# Fitting a minibinder to the charged strands of MK0273

How does a small helical protein grip a surface where arginines, lysines and glutamates crowd around a few hydrophobic side chains? Covering nonpolar atoms is usually favorable, but stripping water from a charged group is costly unless it finds a new partner. This is the problem posed by a patch of strands and loops on the UPF0235 protein MK0273 from Methanopyrus kandleri.

Target sequence: MESPVKEHREGTLIRVRVNPDADTTDLKGVDEWRGVLEVDVAAPPVKGKANRELLEFLGRKLNTTCELVSGEKSREKLVLARDVSVDEVKERLGLR

Starting minibinder, 70 residues: SDQEILKEARRVYYSYINGKDKSIEVIRQTFLDLKNLVSKLSDKEPSDVGDEIDYYITFMYMQYIEKLNQ

The two are predicted to dock like this:
Amino acid sequence: MESPVKEHREGTLIRVRVNPDADTTDLKGVDEWRGVLEVDVAAPPVKGKANRELLEFLGRKLNTTCELVSGEKSREKLVLARDVSVDEVKERLGLR
Amino acid sequence: SDQEILKEARRVYYSYINGKDKSIEVIRQTFLDLKNLVSKLSDKEPSDVGDEIDYYITFMYMQYIEKLNQ
């Protein structure tokens, strides 16, 4: 069982797998075997649209700035959520 | 082309992997070089090329974080 979140000195790292072109942008849950947060994104996977929608969604959920560390051209992404702890991320995303 | 970008990304990544210099400066530069390469890929569909290069980027970032914590 692996956690999708990890401590970072500037916040929390979140490993995410994105399903683009969804009807709605929504948190689908955690794949504990892969250690990833699964997110549907209501945007096409082109010209950075899905990436921007993902980061805006997580930023709203976590009330902070989220940025993409890796995964610009992949469905699996590493996101830095700034200035929030692992416990805050888990609480706000309902991972408990 | 995306294949030429992939060839260069592999060269950059394996130059780090096979090299002796594992300093934070080399790690950071390797990460930045790979980020620059992935940004040059076509904007169309996700691809095996994108997946491979993004895997290298993630690996290099985790190396960077490890060095910062030492």

All structures and outcomes here are computed predictions, not measurements. Each trial makes substitutions in the best binder so far, called the parent.

## 1. D54Y+M62F

In the binder's third helix, D54 hydrogen-bonds to the target backbone from G71 to S74, and M62 rests on target K6. How does D54Y+M62F change binding? It boosts predicted binding, and this design becomes the parent.

The binder shifts: Y54 lies against target G71 and S74, while F62 reaches target P4, V5, K6, L13, R15 and L78. Binder D48 and D51 gain salt bridges to target R75 and R17, respectively. Broader packing and new charge pairs probably outweigh the lost hydrogen bonds, though neither substitution is tested alone.

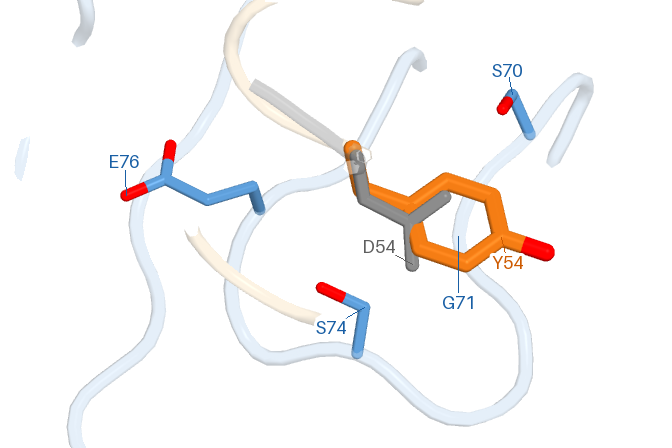
D54Y near target G71 and S74, with the old binder overlaid on the new pose: old side chain gray, new one orange, target residues blue. Each close-up shows one of several predicted models, with close polar atoms joined by dashes; some don't hold up in repeat predictions, and the text doesn't count them.

## 2. Y54D+T58S

Binder Y54 covers target G71 and S74, while T58, one turn along, hydrogen-bonds to target R15 and touches L78. Does Y54D+T58S make a weaker binder? Yes, it is predicted to be far weaker.

D54 hydrogen-bonds to target S74 but leaves G71, and S58 keeps target R15 but loses L78. Both smaller side chains may leave too much surface uncovered.

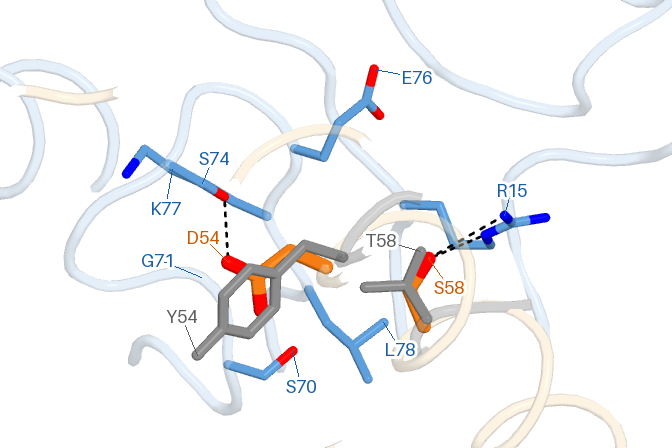
Y54D+T58S near target R15, G71, S74 and L78.

## 3. P46Q+D51E

Binder loop residue P46 grazes target K73. D51, in helix 3, forms salt bridges with target R17 and R75 and hydrogen bonds with S74 and the R75 backbone. Can P46Q+D51E out-bind the parent? No, in the prediction it falls far short.

No reliable pose emerges. Glutamate may be too long for this polar network, or losing proline may loosen the loop.

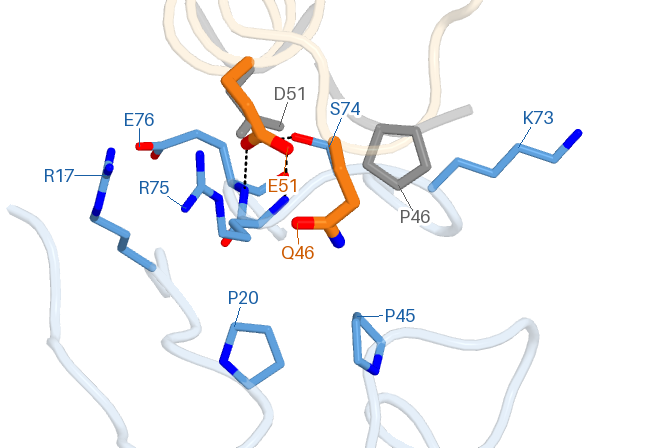
P46Q+D51E near target R17, K73, S74 and R75.

## 4. Y55L

In binder helix 3, Y55 touches target R15, R34, V36 and E76 and hydrogen-bonds to the R34 backbone. Does binding survive Y55L intact? Yes, predicted binding is about the same, and the parent stays.

Leucine loses that hydrogen bond but still meets target R34 and E76, suggesting that nonpolar contact with their side chains does much of the work.

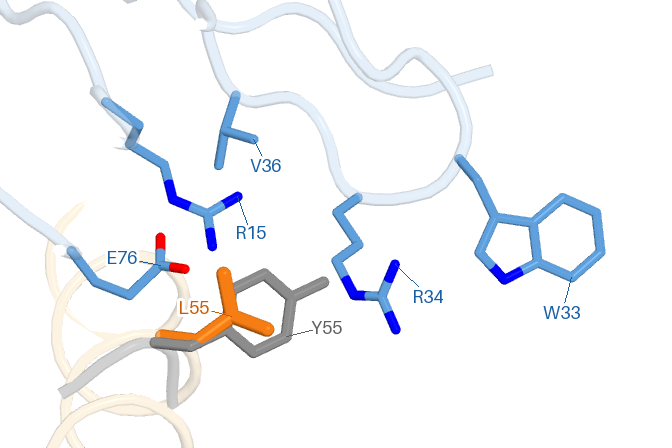
Y55L near target R15, R34, V36 and E76.

## 5. D51W+Y55D

Binder D51 pairs with target R17 and R75, and Y55 leans on target R34 and E76. What does D51W+Y55D do to binding? It sharply erodes predicted binding.

The binder cannot be placed with confidence. Tryptophan cannot form salt bridges, and D55 would bring negative charge near target E76, so either could be responsible.

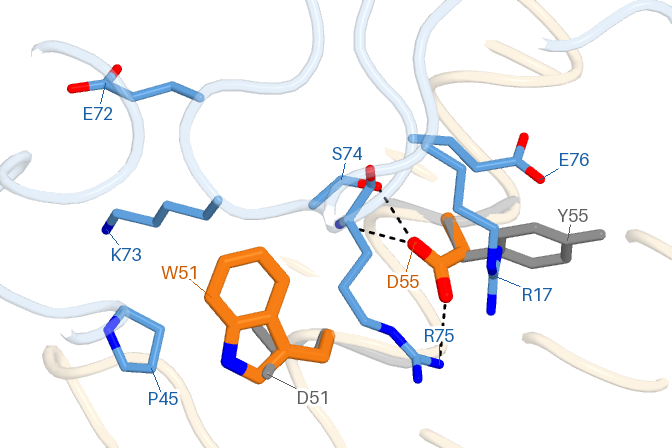
D51W+Y55D near target R17, R75 and E76, with the old binder overlaid on the new pose.

## 6. E45D+T58N

Binder E45 sits in a loop with no steady target contact, while T58 touches target R15 and L78. Is E45D+T58N a weaker binder? It is predicted to be stronger, in fact, and both substitutions carry forward.

N58 hydrogen-bonds to target S70 and the E76 backbone. An amide plausibly suits these polar strand groups, although a contribution from D45 cannot be excluded.

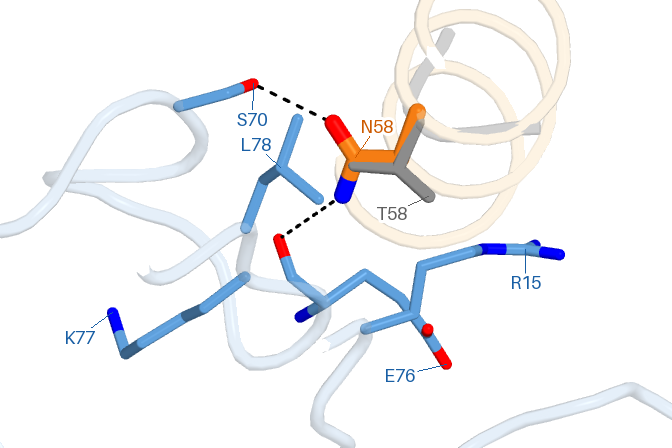
T58N near target R15, S70, E76 and L78.

## 7. I65D

Late in helix 3, binder I65 sits against target K6 and L13. Can I65D out-bind the parent? No, its predicted binding is much weaker.

Aspartate only brushes this patch, and binder N58 and N69 lose hydrogen bonds to the target backbone. A short, charged side chain seems a poor partner for leucine and the hydrocarbon stem of lysine.

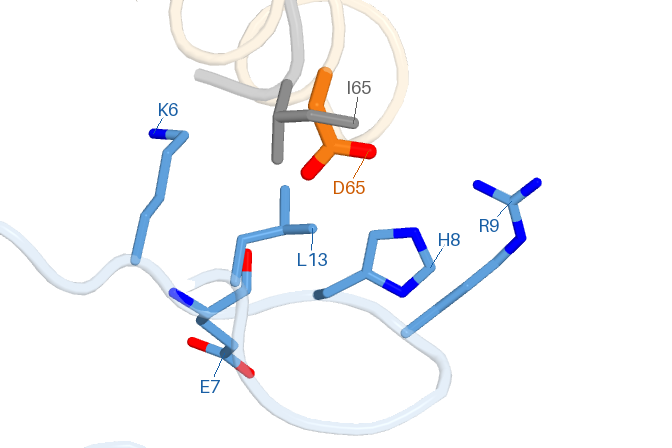
I65D near target K6, E7, H8 and L13.

## 8. F62I+E66A

Binder F62 spans the patch around target L13, and E66, a turn later, forms a salt bridge with target K6. Does binding survive F62I+E66A intact? No, it is predicted to weaken.

I62 reaches only target K6 and L13, and A66 loses the salt bridge. Reduced packing, the missing charge or both could explain the decline.

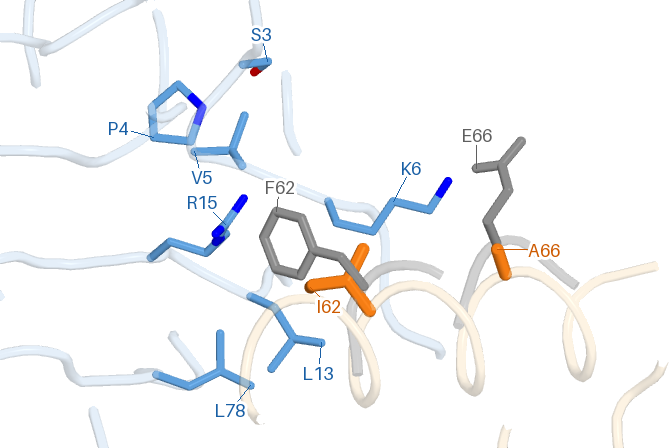
F62I+E66A near target P4, K6, L13 and R15.

## 9. N58F

Binder N58 hydrogen-bonds to target S70 and the E76 backbone. How does N58F change binding? It erodes modelled binding.

The ring touches target R15, S70, E76, K77 and L78 but cannot supply those bonds, and binder Y55 loses its bond to the target R34 backbone. Extra contact apparently fails to repay the lost polar pairing.

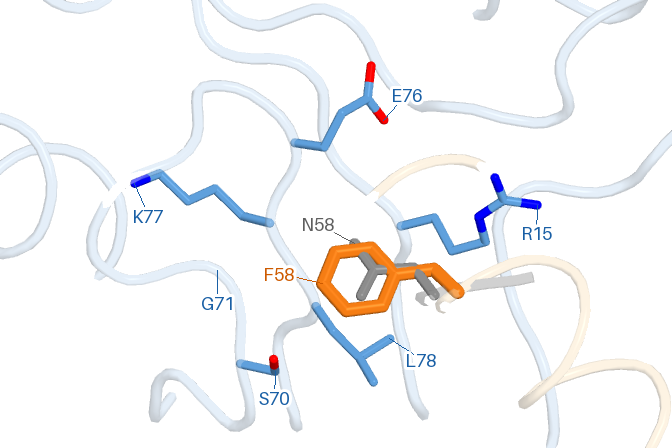
N58F near target R15, S70, E76 and L78.

## 10. Y55Q+N58Q

Binder Y55 lies against target R34 and E76, while N58 bonds to target S70 and E76. Does Y55Q+N58Q weaken the binder? Yes, by a large predicted margin.

Q58 keeps the hydrogen bonds, and Q55 still touches target R34 and E76, so the contacts do not readily explain the drop.

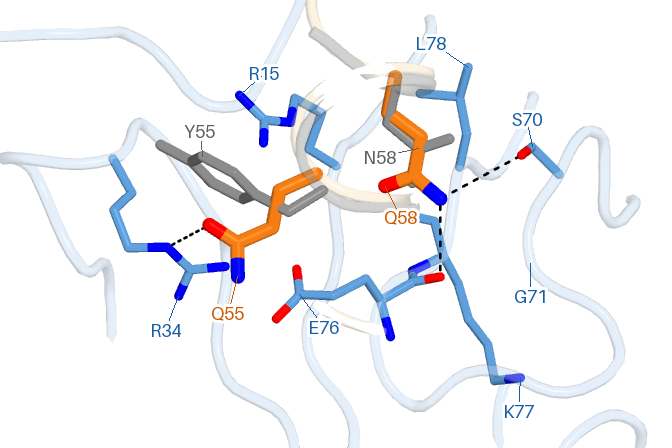
Y55Q+N58Q near target R34, S70, E76 and L78.

## 11. N58Y+N69R

Binder N58 bonds to target S70 and E76, and N69, near the end of helix 3, bonds to the target E7 backbone. Can N58Y+N69R out-bind the parent? No, it is predicted to fall far short.

The resulting pose is uncertain. Larger side chains may not fit where the compact amides make their hydrogen bonds.

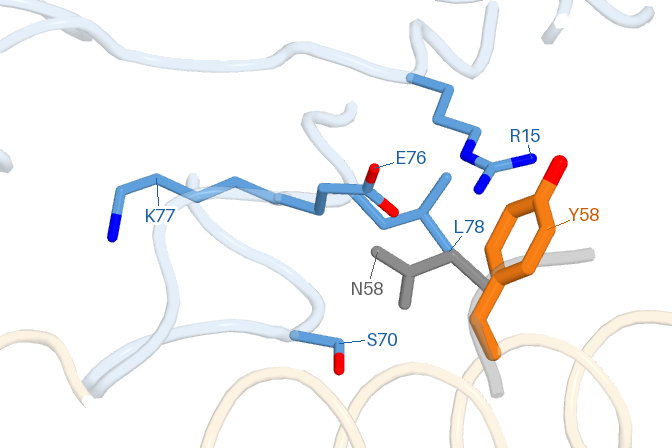
N58Y near target R15, S70 and E76.

## 12. D51S+Y55E

Binder D51 bridges target R17 and R75, and Y55 contacts target R34 and E76. Does binding survive D51S+Y55E intact? No, predicted binding weakens greatly.

There is no dependable pose to inspect. As in trial 5, removing the acid at binder position 51 while adding one at 55 may misplace the charge.

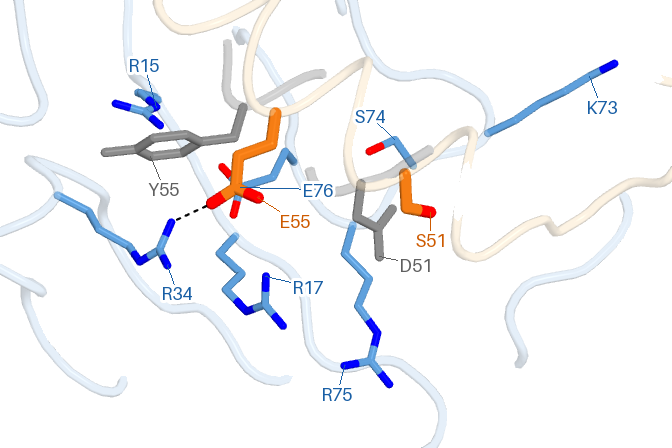
D51S+Y55E near target R17, R34, R75 and E76.

## 13. I17R+Y54D

Binder I17, in helix 1, has no steady target contact, while Y54 covers target G71 and S74. How does I17R+Y54D affect binding? It severely erodes predicted binding.

The new arginine pairs with target E2, but D54 leaves target G71, and binder N58 loses its bond to target S70. Together with trial 2, this casts suspicion on Y54D, though neither trial isolates it.

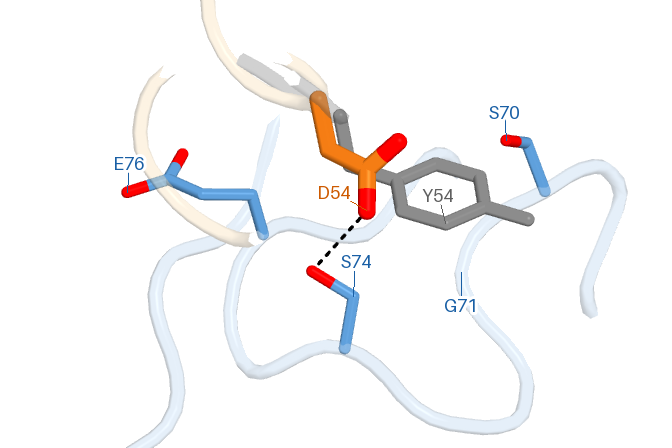
Y54D near target S70, G71 and S74.

## 14. F62M

Binder F62 contacts target P4, V5, K6, L13, R15 and L78. Does F62M, restoring the starting residue, make a weaker binder? Yes, a far weaker one in the prediction.

No trustworthy pose remains. This lone substitution shows that the parent depends on F62, probably because a broad, rigid ring covers the patch better than flexible methionine.

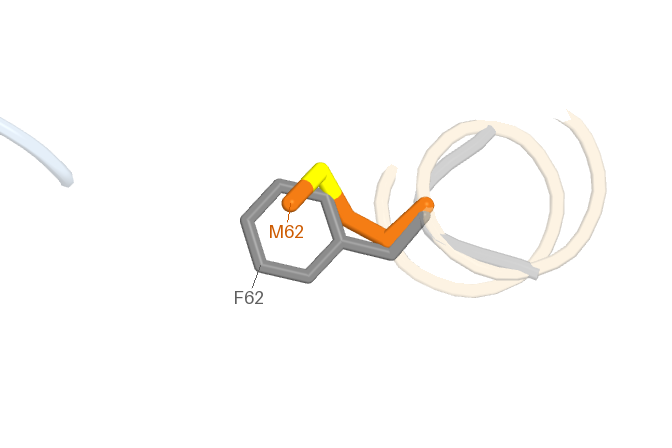
F62M, with the old binder overlaid on the new pose and no target residue close enough to draw.

## 15. Y55W+F62W

Binder Y55 rests on target R34 and E76, and F62 on the patch around target L13. Can Y55W+F62W out-bind the parent? No, the prediction is roughly a tie, so the parent stays.

Both tryptophans keep those packing partners, while binder I65 loses target L13. The substitutions could each be neutral, or their effects could cancel.

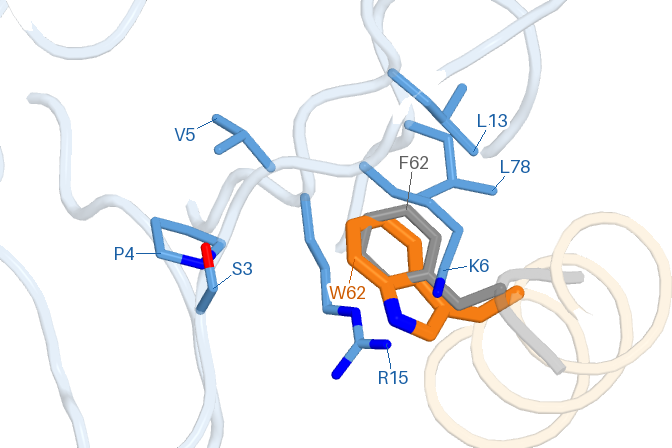
F62W near target P4, K6, L13 and L78.

## 16. Y55W

Binder Y55 touches target R34 and E76 and hydrogen-bonds to the R34 backbone. Does binding survive Y55W alone? Yes, and it is predicted to improve, making this the new parent.

W55 keeps those contacts and also lies against target R15. The larger ring may stack better with the arginines. By comparison, F62W appears to cancel this gain in trial 15.

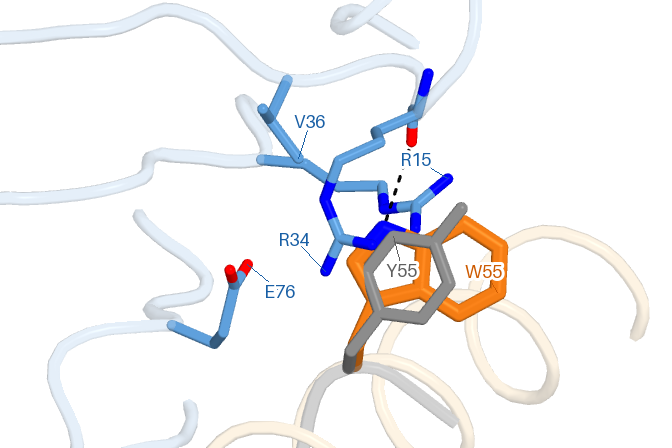
Y55W near target R15, R34 and E76.

## 17. S47T+W55Y

Binder loop residue S47 skims target R75, and W55 meets target R15, R34 and E76. What does S47T+W55Y do to binding? It lowers predicted binding.

T47 remains peripheral, while Y55 trades target R15 for V36. Given trial 16, losing tryptophan is the likelier cause.

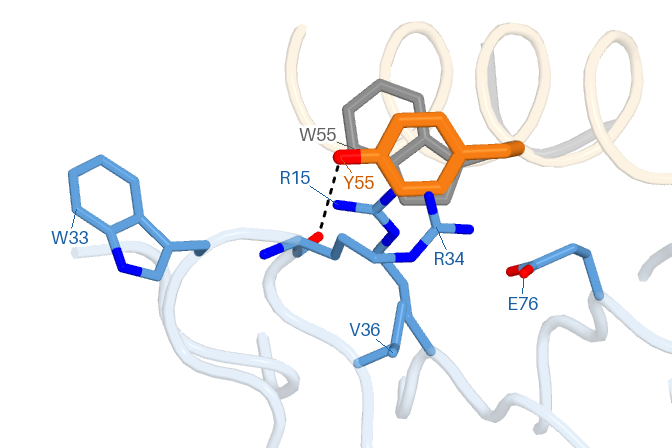
W55Y near target R15, R34, V36 and E76.

## 18. D51Q

Binder D51 links target R17, S74 and R75. Does D51Q make a weaker binder? Yes, predicted binding drops steeply.

The binder has no well-defined placement. Glutamine is neutral and longer, so the loss probably reflects missing salt bridges and perhaps a poorer fit.

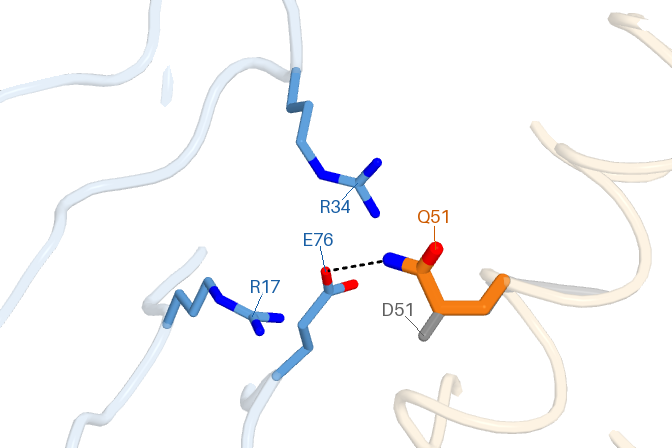
D51Q near target R17, R34 and E76, with the old binder overlaid on the new pose.

## What this target wants

The best design comes from trial 16. It carries E45D+D54Y+Y55W+T58N+M62F and is predicted to bind far better than the start, with a confidently modelled interface.

Final sequence: SDQEILKEARRVYYSYINGKDKSIEVIRQTFLDLKNLVSKLSDKDPSDVGDEIYWYINFMYFQYIEKLNQ

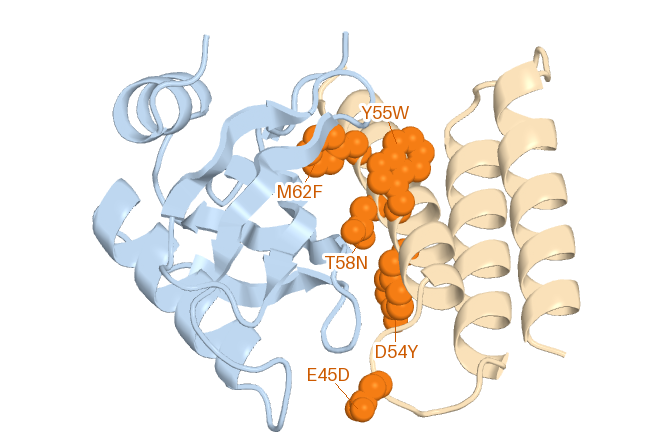
The final complex, with the target pale blue, the binder pale orange and side chains that differ from the start as orange spheres.

The predictions favor an interface carried by binder helix 3, with polar anchors set among large nonpolar side chains. Aspartate at 51 pairs with target R17 and R75, and a compact amide at 58 hydrogen-bonds to target S70. Phenylalanine at 62 and isoleucine at 65 cover the patch around target K6 and L13. Tryptophan fares best at 55, ahead of tyrosine and leucine. Tyrosine appears preferable to aspartate at 54, though that evidence, like the case for asparagine over threonine at 58, comes from paired substitutions.

Binder D48 and E66 add salt bridges, F59 and Y61 add packing, and N69 bonds to the target backbone, but none is tested alone.

The predictions argue against neutralizing position 51, placing an acid at 65, putting a ring at 58 or removing the ring at 62. Less directly, they also disfavor acids or glutamine at 55.